Scientist: The target is a DUF3885 domain-containing protein from Bacillales.

Target sequence: MQLHDYLNNKFPNLKLRPSLFYNWDFGIRFELGNPDEENIGSYMERVYFRAITLFNALHSIRDEIFVVANVHHAGEGNILKRRKVKIFNHHIKSKDILYRLQHQIIPYVFEDVYDIYDIETHRYLLKCKVQDVKYIHLIKAICNREMDIRPKIFHDVFFINLSKDTIFHIYDDRGCDIIASNKESIRPLYELYNDWVLEYDKEAIDKLFQ

Starting binder: MSLLKLKKIFYERAFEQFGGKDFSREDVKKFIEENSELVSQLKKYGLGEGFLRRALRRKFFASV

Computed backbone of the complex, before any changes:
């Protein structure tokens, strides 16, 4: 099953870009970093702990997923493309499955928003199982993207779970979005990790699960 | 000032100015100019203009 056909079926009219929460009816927004924490080590410990805990609560190791990375080119060409390939090489356990890596060049996914340059989105996607991914290392690298910490991944990375019909996206150290085709598949997450729901959006999220 | 405090100030100012509203490339440029000292300090931690544009685009603390 191709990504396009899957999204049209389970997430009709969804643009696969940040912010998933504000562009889909069934979503939860979680806070990762503690805004009152002053020690960067302790700060990142909570970021990693919460991101990994939420991923593990949502995914089983045998679940089939797409790992999708969006990279936006503003005329820089192939340099970012080469970095993309290396990132997948670093986080996929079996090199045999890397032959399935697909690359698409599509119109800038924020074309209808403020960046009006001639920008293209390079979308890299891999269909695999959760167990094929070094996801703890990958999640930490994503969480590092807007910190002075290495290694880091600047690109928007989406974990699309084909077994559970969910999409997981970590913005940065501050938070993440989880959306679902059916809100009942993420209600257990809402209940179990209610204390982690982002305060700013909590009223709307509570209303969704009333 | 620590990186965490600098980022917190940045996000607070960005939310105050853009708070879930649509913004243009020129709005971002003006924000950077009006907050040049803050931006300069963030650059010392390796967080340049690309960081600022990505952070604002994500709308993490959008709309009330």
């Amino acid at each position: 099953m191709q990504l396009h056909d899957y999204l049209n079926n389970k997430f009709p009219n969804l643009k696969l870009r940040p912010s998933l929460f504000y562009n889909w009816d069934f979503g939860i927004r979680f806070e990762l970093g503690n805004p009152d924490e002053e020690n960067i080590g302790s700060y990142m410990e909570r970021v990693y702990f919460r991101a990994i805990t939420l991923f593990n609560a949502l995914h089983s190791i045998r679940d089939e997923i797409f790992v999708v990375a969006n990279v936006h080119h503003a005329g820089e060409g192939n340099i970012l493309k080469r970095r993309k390939v290396k990132i997948f090489n670093h986080h996929i356990k079996s090199k045999d499955i890397l032959y399935r890596l697909q690359h698409q060049i599509i119109p800038y996914v924020f074309e209808d928003v403020y960046d009006i340059y001639d920008i293209e989105t390079h979308r890299y996607l891999l269909k695999c199982k959760v167990q094929d991914v070094k996801y703890i290392h990958l999640i930490k690298a994503i969480c590092n993207r807007e910190m002075d910490i290495r290694p880091k991944i600047f690109h928007d990375v989406f974990f699309i779970n084909l077994s559970k019909d969910t999409i997981f996206h970590i913005y940065d150290d501050r938070g993440c979005d989880i959306i679902a085709s059916n809100k009942e598949s993420i209600r257990p997450l809402y209940e179990l990790y209610n204390d982690w729901v982002l305060e700013y959006d909590k009223e709307a999220i509570d209303k969704l699960f009333q | 000032m620590s990186l965490l405090k600098l980022k917190k100030i940045f996000y607070e100012r960005a939310f105050e100015q853009f708070g879930g509203k649509d913004f243009s490339r020129e709005d971002v440029k003006k924000f950077i100019e009006e907050n040049s000292e803050l931006v300069s300090q963030l650059k010392k931690y390796g967080l340049g203009e690309g960081f600022l544009r990505r952070a604002l685009r994500r709308k993490f603390f959008a709309s009330v």

All structures and binding outcomes here are computed predictions, not measurements.

Binder Leu3 touches target Met147, Phe15 touches Tyr200, and Tyr45 grazes Asp148. Is L3V/F15N/Y45N favourable for binding?

Colleague: It looks neutral in the prediction. Val3 moves to target Ile40, Asn15 has no lasting partner, and Asn45 still grazes Asp148. The starting binder remains the current lead.

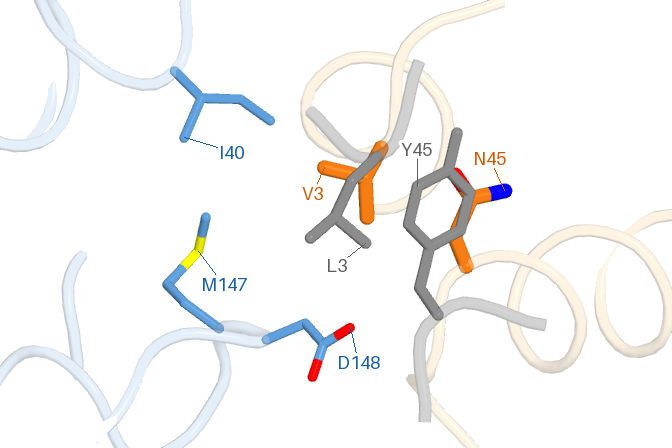
L3V/Y45N near target Ile40, Met147 and Asp148, with old side chains gray, new ones orange and target residues blue. Dashes in these pictures mark polar contacts in a single prediction; a bond that most other predictions lack is treated as absent in the text.

Scientist: Binder Tyr11 rests against target Arg174, and Phe23 against Tyr114. Would Y11F/F23M make the binder better?

Colleague: Probably not; it looks worse. Both positions keep their partners, but binder Lys5 and Lys7 lose some packing, suggesting a looser first helix.

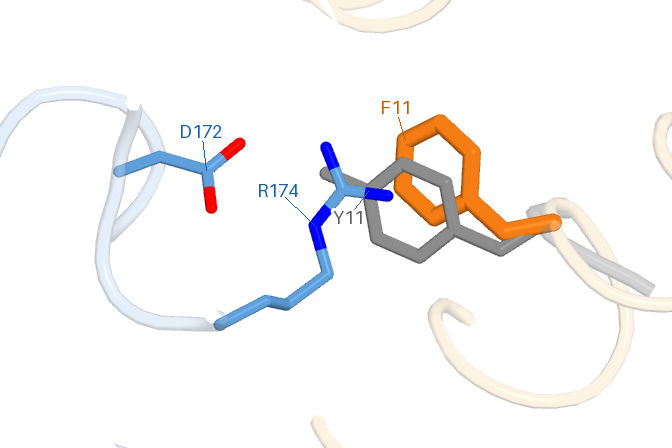
Y11F near target Asp172 and Arg174.

Scientist: Would G19A/R57V/F60L be a stronger or weaker candidate? Binder Gly19 has no regular partner, Arg57 touches target Phe110, and Phe60 grazes Arg174.

Colleague: Stronger, the prediction suggests, and it becomes the current lead. The binder shifts, with Val57 against target Phe110 and Tyr114, Ala19 grazing Tyr200, and Leu60 free. Valine plausibly suits that aromatic patch, though its contribution isn't isolated.

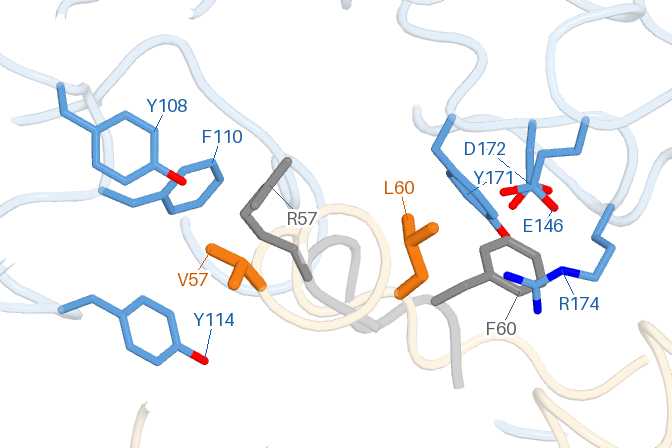
R57V/F60L near target Phe110, Tyr114 and Arg174.

Scientist: Binder Tyr11 now hydrogen-bonds to target Glu146 and touches Arg174, while Val64 grazes Pro35. With Y11F/V64I, would the complex be more or less stable?

Colleague: Much less stable, as modelled. Phe11 only grazes target Glu146, and the binder shifts, breaking Lys8's salt bridge to target Asp36. Both trials containing Y11F fare worse, suggesting that the hydroxyl matters.

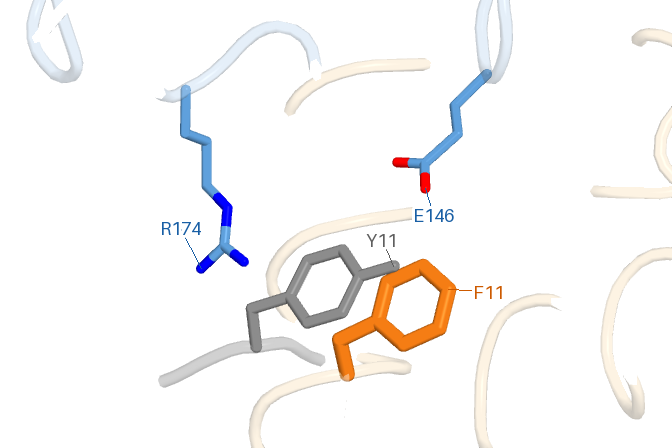
Y11F near target Glu146 and Arg174.

Scientist: Is K7H/Y11K favourable or unfavourable? It replaces that same tyrosine and binder Lys7, which forms salt bridges with target Glu146 and Asp173.

Colleague: Predicted to be very unfavourable. No reliable binding arrangement emerges, perhaps because two partners of this acidic patch change together.

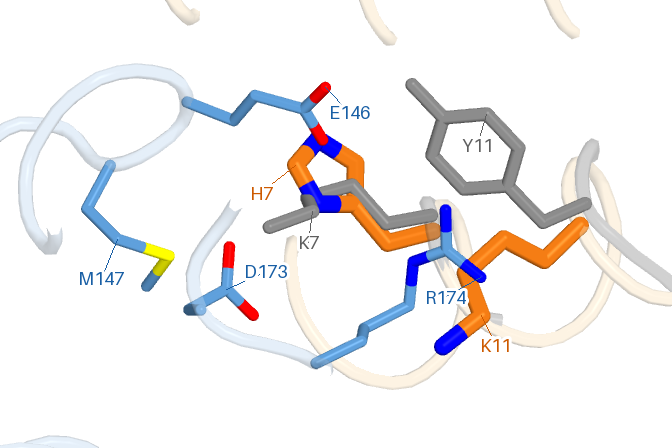
K7H/Y11K overlaid on the earlier pose, near target Glu146, Asp173 and Arg174.

Scientist: Binder Phe23 now lacks a steady partner, and Arg25 in the second helix touches target Tyr114 and Asp115. Would F23Y/R25Q improve things?

Colleague: Probably, yes, making it the current lead. Tyr23 stays free, while Gln25 lies against target Val113 and Tyr114. A neutral side chain may suit that hydrophobic surface, but the substitutions aren't separated.

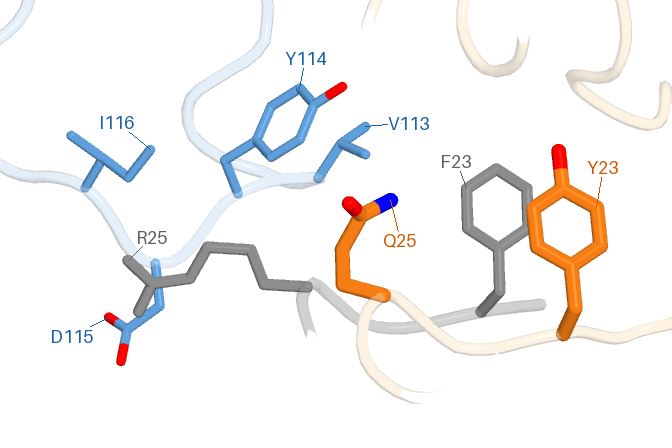
F23Y/R25Q near target Val113, Tyr114 and Asp115.

Scientist: Q25R/L60F reverts that glutamine and the binder's unengaged Leu60. Is this a stronger or weaker candidate?

Colleague: Neither; it is predicted to be equivalent, so the current lead stays. Arg25 returns to target Tyr114 and Asp115, and Phe60 brushes Ser19, Tyr22 and Arg29. Opposing effects could be cancelling.

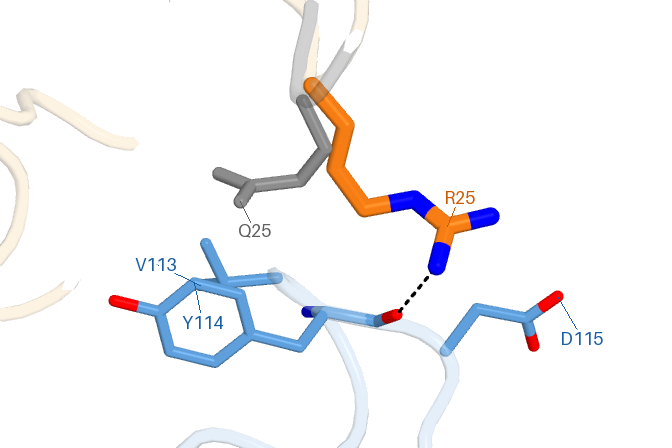
Q25R near target Val113, Tyr114 and Asp115.

Scientist: Binder Leu4 nestles against target Ile40, Tyr43 and Met147, Ala19 touches Tyr200, and Phe61 grazes Tyr22. How stable would the complex be with L4D/A19Y/F61D?

Colleague: Far less stable in the prediction, with no dependable placement. Aspartate in Leu4's hydrophobic site is a plausible cause, although the other substitutions may contribute.

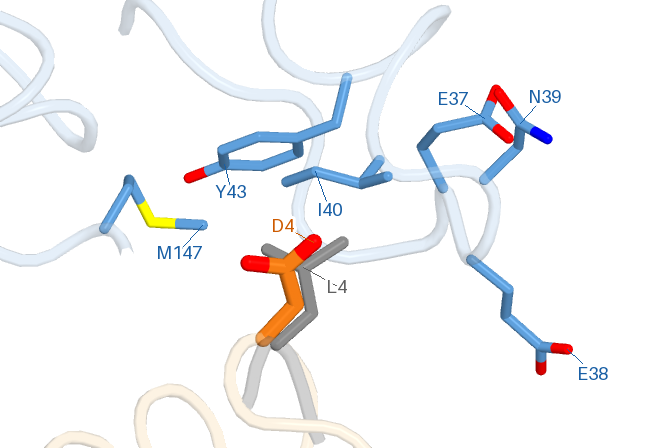
L4D overlaid on the earlier pose, near target Ile40, Tyr43 and Met147.

Scientist: Is K7L/A19Y favourable? Binder Lys7 pairs with target Glu146 and Asp173, and Ala19 meets Tyr200.

Colleague: It is computed to be strongly unfavourable, and the binder's placement is uncertain. Leucine cannot form salt bridges, and tyrosine may crowd the loop. Either could be responsible.

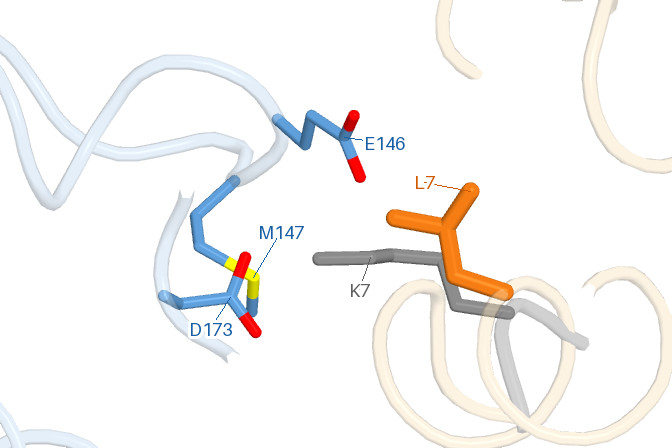
K7L overlaid on the earlier pose, near target Glu146, Met147 and Asp173.

Scientist: Binder Leu47 and Phe51 both touch target Glu146, and Phe51 also reaches Arg145. Would L47E/F51L make the binder better?

Colleague: Probably not; it looks far worse. Glu47 puts negative charge beside target Glu146, likely causing repulsion, and the smaller Leu51 no longer reaches Arg145.

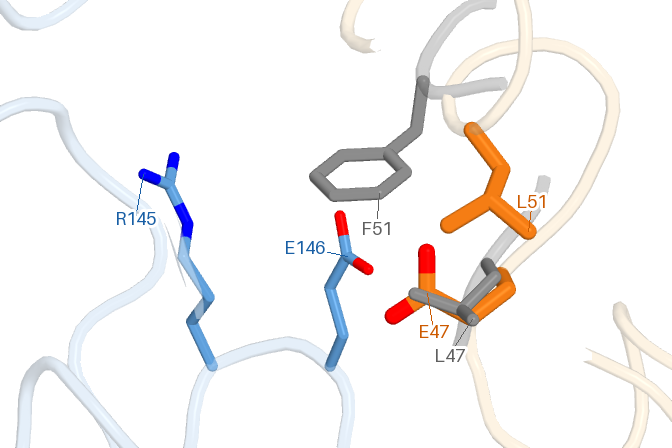
L47E/F51L near target Arg145 and Glu146, with the old binder overlaid on the new pose.

Scientist: Binder Leu4 occupies its hydrophobic patch, and Arg58 touches target Pro18 near Arg145. Would L4Y/R58E be stronger or weaker?

Colleague: Weaker, by prediction. The binder shifts, Tyr4 hydrogen-bonds to target Glu31, and Glu58 meets His72 and Phe154. Leaving target Ile40 and Met147 may cost more than the new contacts supply.

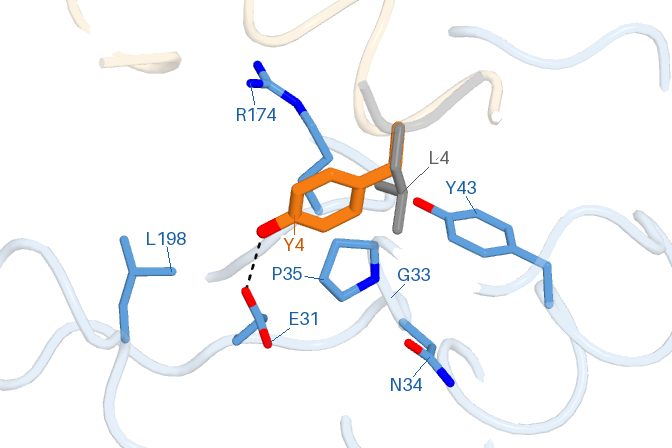
L4Y near target Glu31, Pro35 and Tyr43, with the old binder overlaid on the new pose.

Scientist: Binder Lys5 has no consistent contact, and Phe61 only brushes target Tyr22. Would K5L/F61H make the complex more or less stable?

Colleague: Less stable, as modelled. Leu5 stays free, while His61 gains hydrogen bonds with target Tyr171 and Arg174. These contacts don't explain the decline.

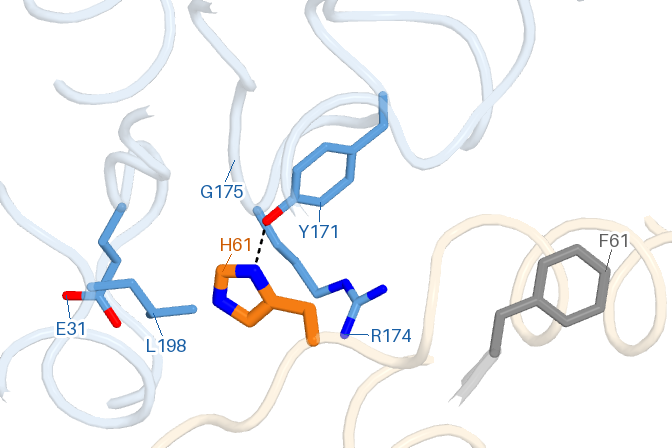
F61H near target Tyr171, Arg174 and Leu198, with the old binder overlaid on the new pose.

Scientist: Neither binder Tyr23 nor Leu60 steadily touches the target. Is Y23F/L60F favourable or unfavourable?

Colleague: Predicted to be highly favourable, and it becomes the current lead. Phe23 stays free, and Phe60 brushes target Ser19, Tyr22 and Arg29. Binder Phe15 gains contact with target Leu198 and a backbone hydrogen bond to Tyr200. The benefit may be indirect and depend on context, since L60F with Q25R looks neutral.

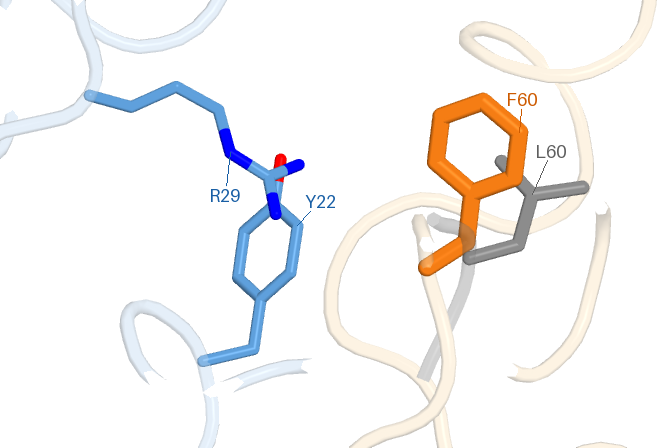
L60F near target Tyr22 and Arg29.

Scientist: Binder Val57 sits against target Phe110, Val113 and Tyr114, and Ala62 against Tyr22. Would V57T/A62P be an improvement?

Colleague: Probably not; it looks much worse. Thr57 hydrogen-bonds to target Tyr114 but loses Val113, and Pro62 trades Tyr22 for Val113. Polarity may suit this patch poorly, or proline may distort the binder's tail.

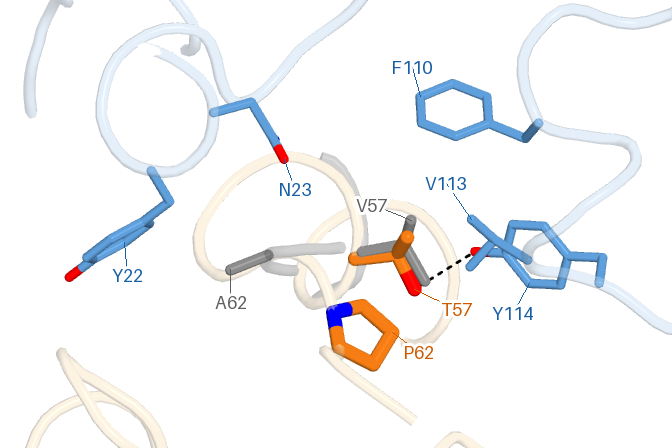
V57T/A62P near target Tyr22, Phe110, Val113 and Tyr114.

Scientist: Binder Phe15 contacts target Leu198 and Tyr200, while Phe51 contacts Glu146 and Phe154. Is F15V/F51K a stronger or weaker candidate?

Colleague: Neither; the predictions are comparable, and the current lead stays. Val15 keeps target Tyr200, and Lys51 grazes Phe154, so neither binder ring seems essential.

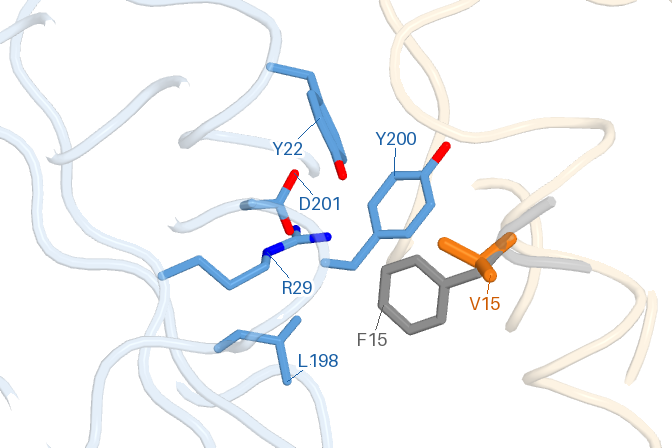
F15V near target Leu198 and Tyr200.

Scientist: Binder Leu3 touches target Met147, and Phe60 brushes Ser19, Tyr22 and Arg29. What would L3F/F60H do to the complex's stability?

Colleague: It is expected to fall sharply. Phe3 adds target Glu146 and His60 settles against Tyr22, but binder Lys59 approaches target Arg174. That repulsion, or contacts lost by binder Phe15 and Ala19, may be why.

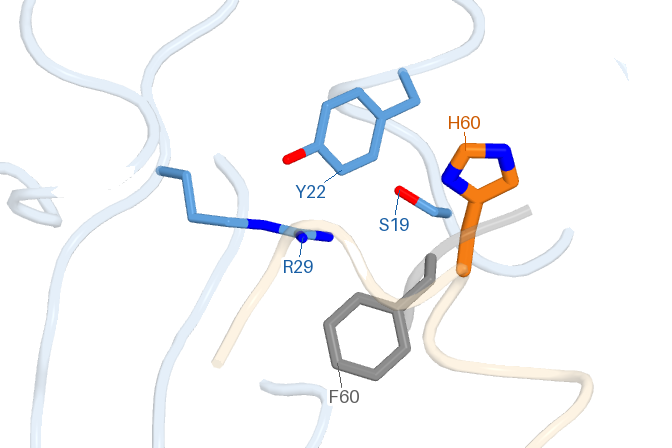
F60H near target Ser19, Tyr22 and Arg29.

Scientist: Binder Arg58 pairs with target Asp156, Lys59 pairs with Glu146 and Asp172, and Ser63 hydrogen-bonds to Asn23. Is R58Y/K59R/S63P favourable?

Colleague: Very unfavourable, as computed. Tyr58 touches target Pro18 and Phe110, Arg59 sits near the like-charged Arg174, and Pro63 disengages. Losing those salt bridges and serine's hydrogen bonds probably contributes.

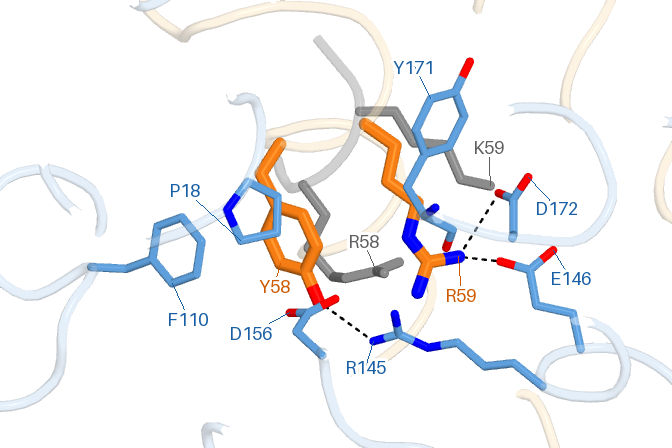
R58Y/K59R near target Pro18, Glu146, Asp156 and Asp172.

Scientist: Which design ranks best overall?

Colleague: The current lead, predicted to be far better than the start. It carries G19A/R25Q/R57V, with Phe23 and Phe60 restored.

Final sequence: MSLLKLKKIFYERAFEQFAGKDFSQEDVKKFIEENSELVSQLKKYGLGEGFLRRALVRKFFASV

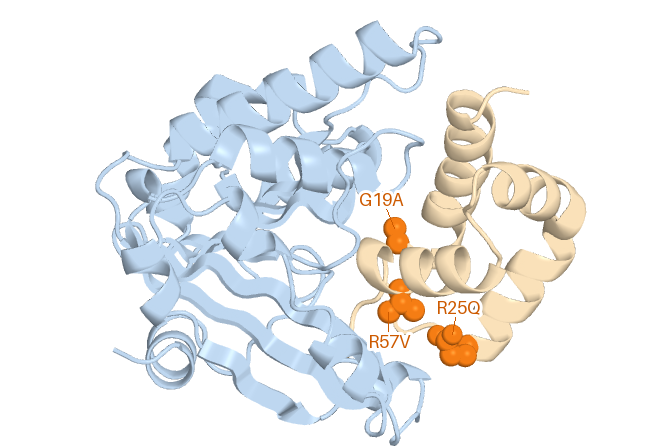
The final complex, with the target pale blue, the binder pale orange and side chains differing from the start as orange spheres.

Scientist: What does this target want from a binder?

Colleague: The predictions favour positive side chains facing the target's acids: binder Lys7 at Glu146 and Asp173, Lys8 at Asp36, Arg58 at Asp156, and Lys59 at Glu146 and Asp172. Binder Tyr11 adds a hydrogen bond to target Glu146.

They also favour compact hydrophobic residues, with binder Leu4 against target Ile40, Tyr43 and Met147, and Val57 against Phe110, Val113 and Tyr114. The best combination has alanines at binder positions 19 and 62, neutral Gln25 and aromatic Phe60, while position 15 seems tolerant.

They argue against removing salt bridges, adding acids beside target Glu146 or in the hydrophobic patch, enlarging binder Ala19, and putting proline in the tail. Because the substitutions come in groups, each individual preference remains an inference.